Side-chain swaps in an antibody Fv against a YlbF family regulator

An arginine stands out on the helical surface of the target, a YlbF family regulator: in the starting complex it meets an aspartate and two phenylalanines of the antibody. All structures and binding effects described here are computed, not measured.

Target: MASVYELARNLGEELKNTPQVMELMSAKKAYEESPEIAAAVEEYTRLHQEFEAKMQKGGISAEEQKAFSEDMAKRGEEIRNNKIAADLFAAEMNFNNFMNSIFTIVTSTLTGEEPAESGCSPSACASCGGGCH

Starting Fv: VH: QVQLVQSGAEVKKPGSSVKVSCKASGGYFPNYFMHWVRQAPGQGLEYLGYIDPFNGNTNYNEKFKGRVTITADKSTSTAYMELSSLRSEDTAVYYCARGGYFRPFIGFEYWGQGTMVTVSS VL: DVVMTQSPLSLPVTLGQPASISCRSSQSLQSLSFGTRLYWFQQRPGQSPRRLIYKVSNRASGVPDRFSGSGSGTDFTLKISRVEAEDVGVYYCMQSLQLPFTFGQGTKLEIK

Modelled complex:
């Protein structure tokens, strides 16, 4: 009989071949190789931190806050609409939902309860934008 | 300053619904996930779900399947949480909390003041 | 769901003394993409939760350096090097590895 640790290792190896893990690894690689989108996300983060620090000190005019909001809206939209970033964000969500489904199967087996449909709840599937399969 | 201002306390009867609002200011509302969490009197925190206001995508805790609906109105920078078929065990303070940008797994830096919902006959 | 277990649930402490709160998860909180997905929150009496620590050990803005977080995998600790009167409240750990996000039961810190 294989040990629990051997079974867990085997599960890890099989997970590597799933679409969810393969898509995540591919999306992460594409992101790491794309200096333009990585730079855009880093600059977004820097500006956000800088503005949050200024807001904590006070003295930010309504005009400055509006200008920041408009700039960040444009930057955020460009990032969210970038294919490499969008693919990464979607793959991250799909992977997270997939791993939750796997753990639900494990826990339902321990308790004797039947897992929910396909291991992804109807509300989670609706929220994942169809990423649950 | 970033602020999340929630609607006022509500007293509801079992079987009815409640809709709590959370108006955000300071920052660009559609960039941030909005999360909902509740706390029954004398109890800990329980996660309800989130909305991504950029595209309207939601995720709900399965425990509340079919009873919780989270929406957002970009034009008013306001998120809403509606809980239907109320039971006495739904009596709690309901909080909104701002998530991070781009991903629901980060953030929780800012919380609303809480909305007490009391469910009694 | 990931189960988060805190200990102790009640923590009376003398002013100026250290405090330590443990949090354990039912599975590793290590993410392929996002570091280890553990937060600590403080809820003072009558107030909303306040973020103290994100990703195990990073202090949130405005949090004093007497607060520190540590741990890995499934075992995590929040430490307060010298408890002050304003530290009274309930402390929660939370995992953001998988939905639904889940909280520990809370640890009530009181001055004795």

Numbering runs sequentially along each chain and follows no antibody scheme. Binder residues are marked VH or VL, and unmarked residues are the target's. The parent is the best design at each point.

(1) The swaps are VH F54Y, VH Y101F and VL S33T. Initially, VH Phe54 (CDR-H2) rests on Glu77 and Arg80, VH Tyr101 (CDR-H3) touches Tyr44 and His48 and hydrogen-bonds to Thr45, and VL Ser33 (CDR-L1) touches Glu92. The combination merits attention because it is predicted to improve binding, and it becomes the parent. In a shifted pose, VH Tyr54 hydrogen-bonds to Glu77, VH Phe101 meets Tyr44, Gly76 and Ile79, VL Thr33 hydrogen-bonds to Lys28 and Glu92, and VL Arg37 pairs with Glu92. The added polar bonds may help, but no swap is isolated.

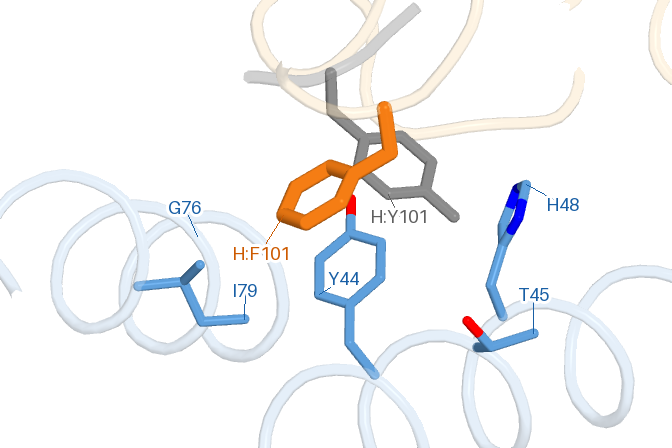
VH Y101F near Tyr44, Thr45, His48, Gly76 and Ile79, with the old side chain gray, the new one orange and target residues blue. Dashes in these pictures mark polar contacts in a single prediction; the discussion ignores those that don't recur across predictions.

(2) VH Y28Q, VH N59S and VL L97N replace, respectively, a ring on Met72 and Ala73, an asparagine grazing Ser127, and a leucine whose backbone hydrogen-bonds to Asn96. Carrying these, the Fv is expected to attach far less firmly. VH Gln28 keeps only Met72 and VL Asn97 loses the bond, although VH Ser59 gains a backbone bond to Gly129. The losses on the helices plausibly outweigh that gain.

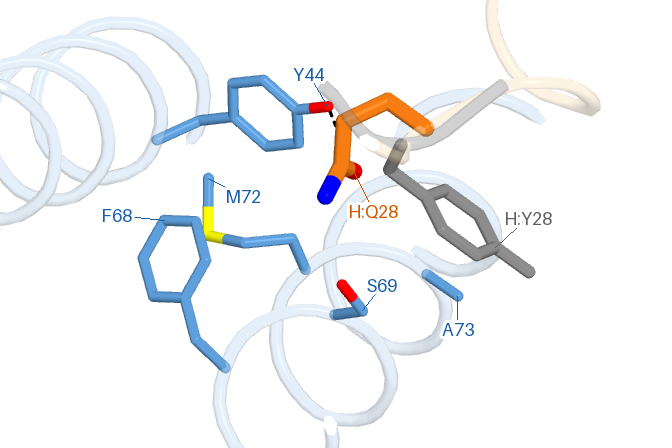
VH Y28Q near Tyr44, Phe68, Ser69, Met72 and Ala73.

(3) VH I106D changes a CDR-H3 residue with no lasting target contact. Relative to the parent, predicted affinity increases, and the swap is kept. The aspartate makes no lasting contact either, while the VL Leu99 backbone gains a hydrogen bond to Asn96. An effect on loop shape is possible, but direct contacts do not explain the result.

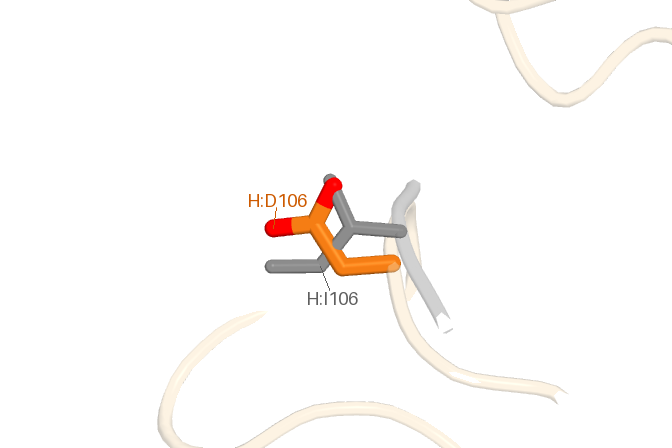
VH I106D, with no target residue near enough to draw.

(4) VH Y54R removes the ring that lies on Glu77 and Arg80 and hydrogen-bonds to Glu77. This variant is predicted to bind far worse. No reliable pose emerges, so its contacts are unknown. Lost aromatic packing and repulsion from Arg80 are possible causes.

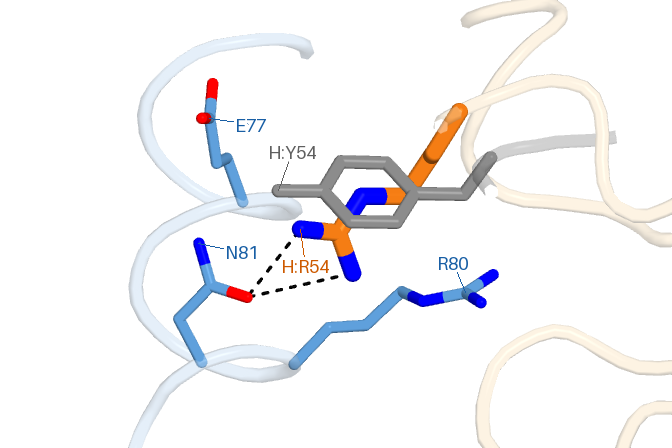
VH Y54R near Glu77, Arg80 and Asn81.

(5) VH P30G and VH N31D alter CDR-H1, where the proline grazes Arg80 and the asparagine hydrogen-bonds to Tyr44 and the Met72 backbone. With this pair, modelled binding gets better, and both swaps enter the parent. VH Asp31 keeps Tyr44, gives up Met72 and forms a salt bridge with Arg80, which VH Gly30 only brushes. The charge pair is a likely contributor, though the flexibility of glycine may also matter.

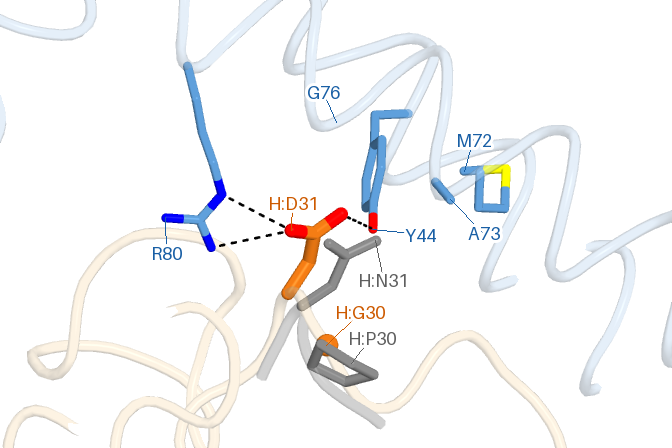
VH N31D and VH P30G near Tyr44, Met72, Ala73, Gly76 and Arg80.

(6) VH Y110E replaces a CDR-H3 tyrosine in marginal contact with Glu52. In brief, the prediction is much worse binding. The new carboxylate sits close to Glu52, suggesting repulsion between like charges.

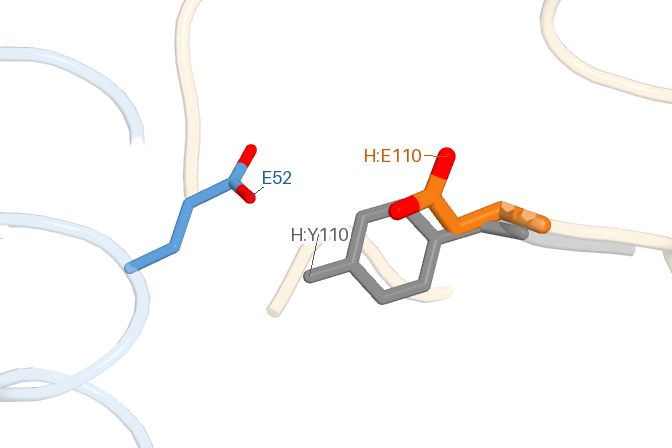
VH Y110E beside Glu52.

(7) VH N57W, VH Y110H and VL F34V come together. In the parent, VH Asn57 has no stable contact, VH Tyr110 grazes Glu52, and VL Phe34 lies against Tyr31 and Leu88. The set is notable because it greatly impairs computed binding. VH Trp57 reaches Gly130 and VH His110 still grazes Glu52, but VL Val34 loses both partners, and the bonds from VL Thr33 and VL Arg37 to Glu92 disappear. A loosened CDR-L1 is one plausible explanation.

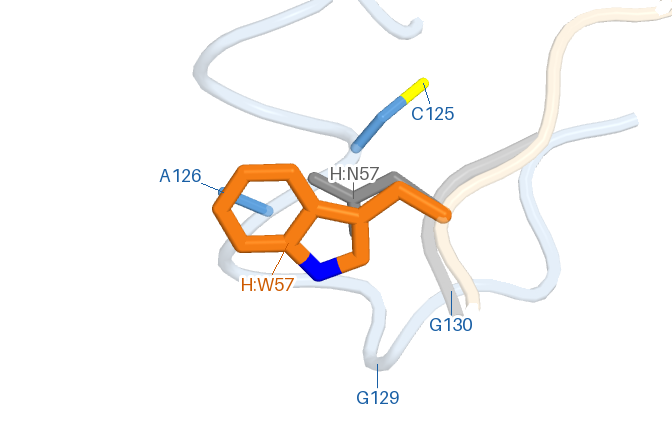
VH N57W near Cys125, Ala126, Gly129 and Gly130.

(8) VH D31W replaces the aspartate that links Tyr44 and Arg80. With it, the Fv is expected to hold the target far less firmly. The complex cannot be modelled with confidence. Tryptophan cannot form the salt bridge and may be too large for a position that accepts asparagine or aspartate.

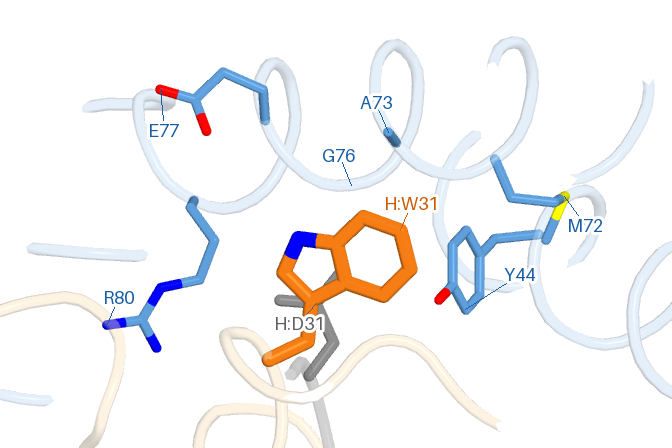
VH D31W near Tyr44, Met72, Glu77 and Arg80.

(9) VL R37L exchanges the CDR-L1 arginine that forms a salt bridge with Glu92. Predicted affinity decreases sharply from that of the parent. Leucine makes no persistent contact, and the VL Leu32 backbone loses its bond to Lys28. The charge pair probably helps hold this loop against the target.

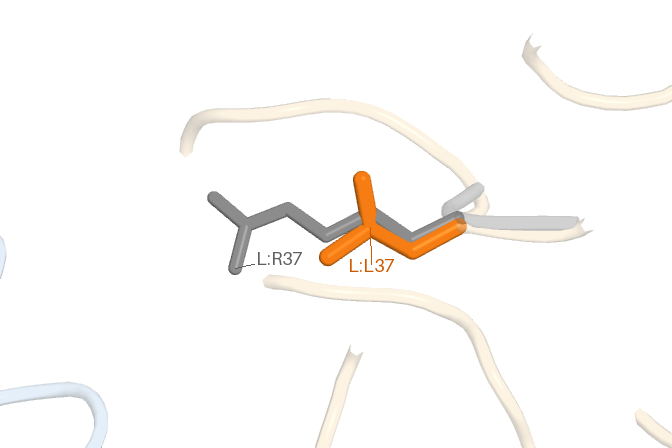
VL R37L, with the old binder overlaid on the new pose and no target residue near enough to draw.

(10) VH F102V and VL Q98F alter both CDR3 loops. VH Phe102 sits among Tyr44, Gly76, Ile79, Arg80 and Phe89, while VL Gln98 hydrogen-bonds to Asn96 and Asn100 and touches Phe103. The variant is predicted to bind much worse. VH Val102 reaches only Arg80 and Phe89, and VL Phe98 trades the hydrogen bonds for contact with Met99. An underfilled pocket, the lost bonds or both could be responsible.

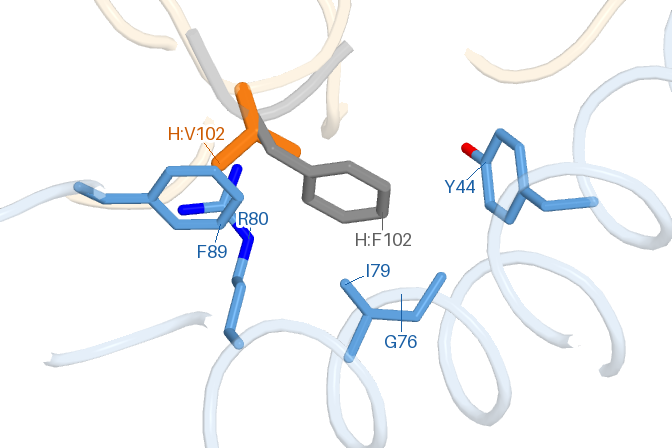
VH F102V among Tyr44, Gly76, Ile79, Arg80 and Phe89.

(11) VH P53L changes a proline without stable target contact, and VL T33S changes a threonine that touches Leu24 and hydrogen-bonds to Lys28 and Glu92. Here, modelled binding stays about where it was, and the parent is retained. VL Ser33 loses Leu24 but keeps both bonds, suggesting that either small hydroxyl residue can serve. The salt bridge from VH Asp52 to Arg80 also disappears, at no evident net cost.

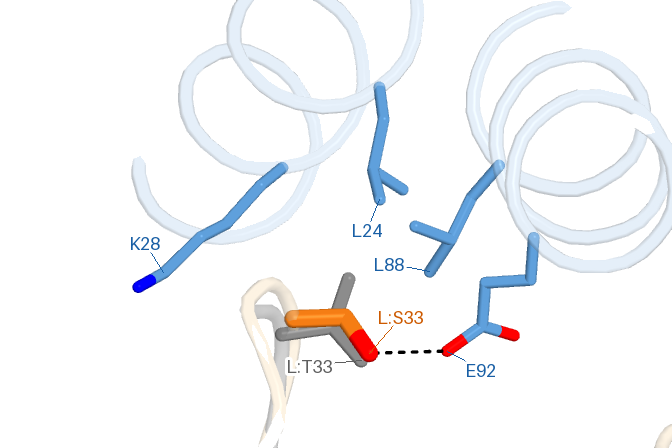
VL T33S near Leu24, Lys28, Leu88 and Glu92.

(12) The swaps are VH G26W, VH F105H and VL L32M. Beforehand, VH Gly26 brushes Met55 and Gln65, VH Phe105 covers Glu92 and Met93, and VL Leu32 touches Leu24 and Phe95 with its backbone bonded to Lys28. In short, much weaker binding is expected. The pose moves: VH Trp26 grazes Gln65, VH His105 keeps only Met93, and VL Met32 contacts Met25 and Phe95 without the Lys28 bond. Disturbed packing around Glu92 may contribute, but this variant cannot separate the swaps.

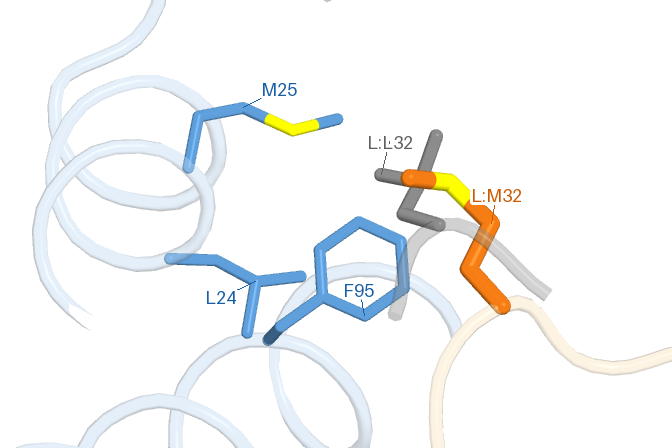
VL L32M near Leu24, Met25 and Phe95.

(13) VL L32M alone replaces the leucine that contacts Leu24, Lys28 and Phe95. The swap is informative because it strongly impairs predicted binding. Methionine touches Leu24, Met25 and Phe95, but the pose shifts, and both the Lys28 bond and the bond from VL Thr33 to Glu92 are lost. Branched leucine apparently seats CDR-L1 better than flexible methionine, which could also account for variant 12.

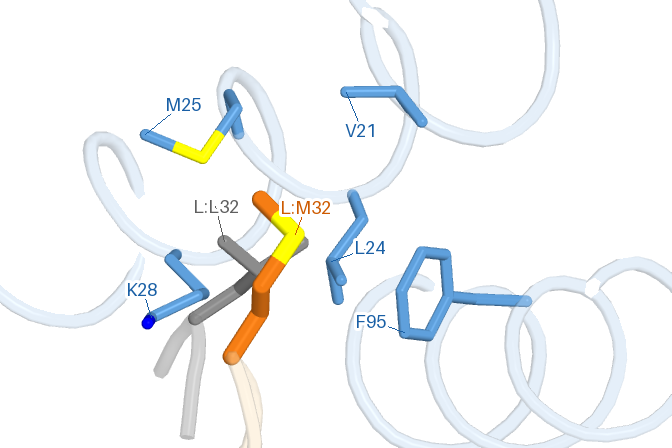
VL L32M near Val21, Leu24, Met25, Lys28 and Phe95.

(14) VH F101M replaces a ring on Tyr44 and His48, and VL L97F replaces a leucine bonded through its backbone to Asn96. Carrying both, the Fv is predicted to attach less firmly. VH Met101 keeps Tyr44 but exchanges His48 for Thr45, while VL Phe97 preserves the backbone bond. Lost aromatic packing is a plausible cause, though added bulk in CDR-L3 cannot be excluded.

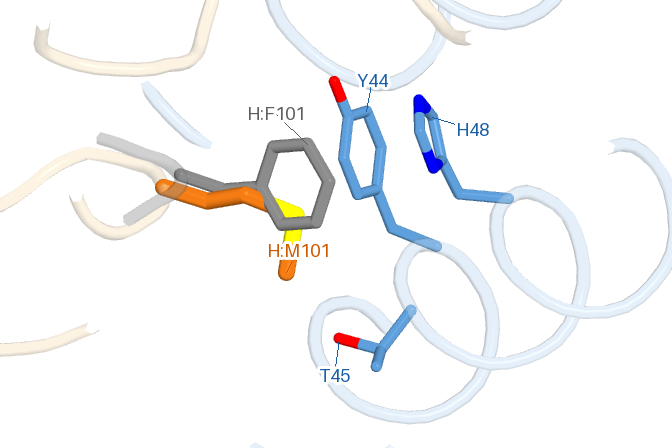
VH F101M near Tyr44, Thr45 and His48.

(15) VH F105R and VL T33S replace the ring on Glu92 and Met93 and the threonine contacting Leu24, Lys28 and Glu92. Computed affinity falls far below that of the parent. There is no dependable pose from which to read contacts. Because variant 11 tolerates VL T33S, the arginine is the likelier cause, although it is not tested alone.

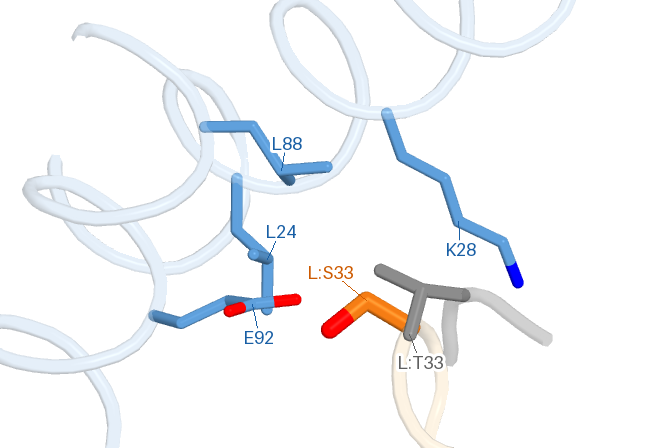
VL T33S beside Leu24, Lys28, Leu88 and Glu92.

The best design overall is variant 5, which is predicted to bind far better than the start. It carries VH P30G, N31D, F54Y, Y101F and I106D, together with VL S33T.

Final Fv: VH: QVQLVQSGAEVKKPGSSVKVSCKASGGYFGDYFMHWVRQAPGQGLEYLGYIDPYNGNTNYNEKFKGRVTITADKSTSTAYMELSSLRSEDTAVYYCARGGFFRPFDGFEYWGQGTMVTVSS VL: DVVMTQSPLSLPVTLGQPASISCRSSQSLQSLTFGTRLYWFQQRPGQSPRRLIYKVSNRASGVPDRFSGSGSGTDFTLKISRVEAEDVGVYYCMQSLQLPFTFGQGTKLEIK

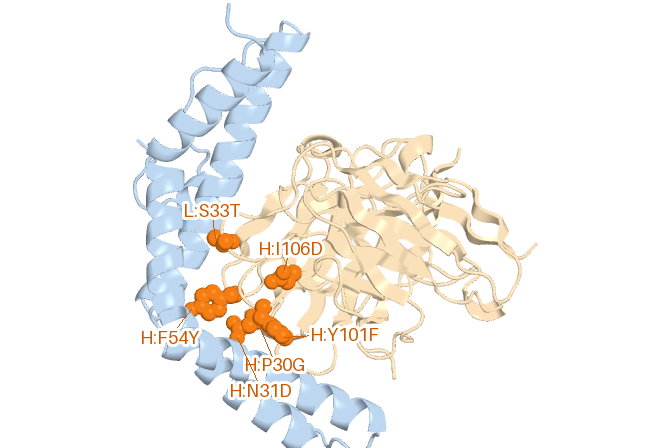
The final complex, with the target pale blue, the binder pale orange and side chains that differ from the start as orange spheres.

The predictions favor aromatic packing bordered by matched charges. Rings at VH 54, 101 and 102 cover the surface around Tyr44, His48, Arg80 and Phe89, while VH Tyr28 covers Met72 and Ala73 and VH Phe105 covers Met93. Aspartates at VH 31 and 52 meet Arg80, VH Arg98 meets Glu52, and VH Arg103 and VL Arg37 meet Glu92. Aspartate is also preferred to isoleucine at VH 106, without direct contact.

In VL, the favored design has leucine at 32, a small hydroxyl residue at 33, phenylalanine at 34 and a hydrogen-bonding glutamine at 98. Evidence for the last three, and for most of the VH rings, comes from combined swaps. The predictions argue most directly against arginine at VH 54, tryptophan at VH 31, an acid at VH 110, methionine at VL 32 and loss of the arginine at VL 37.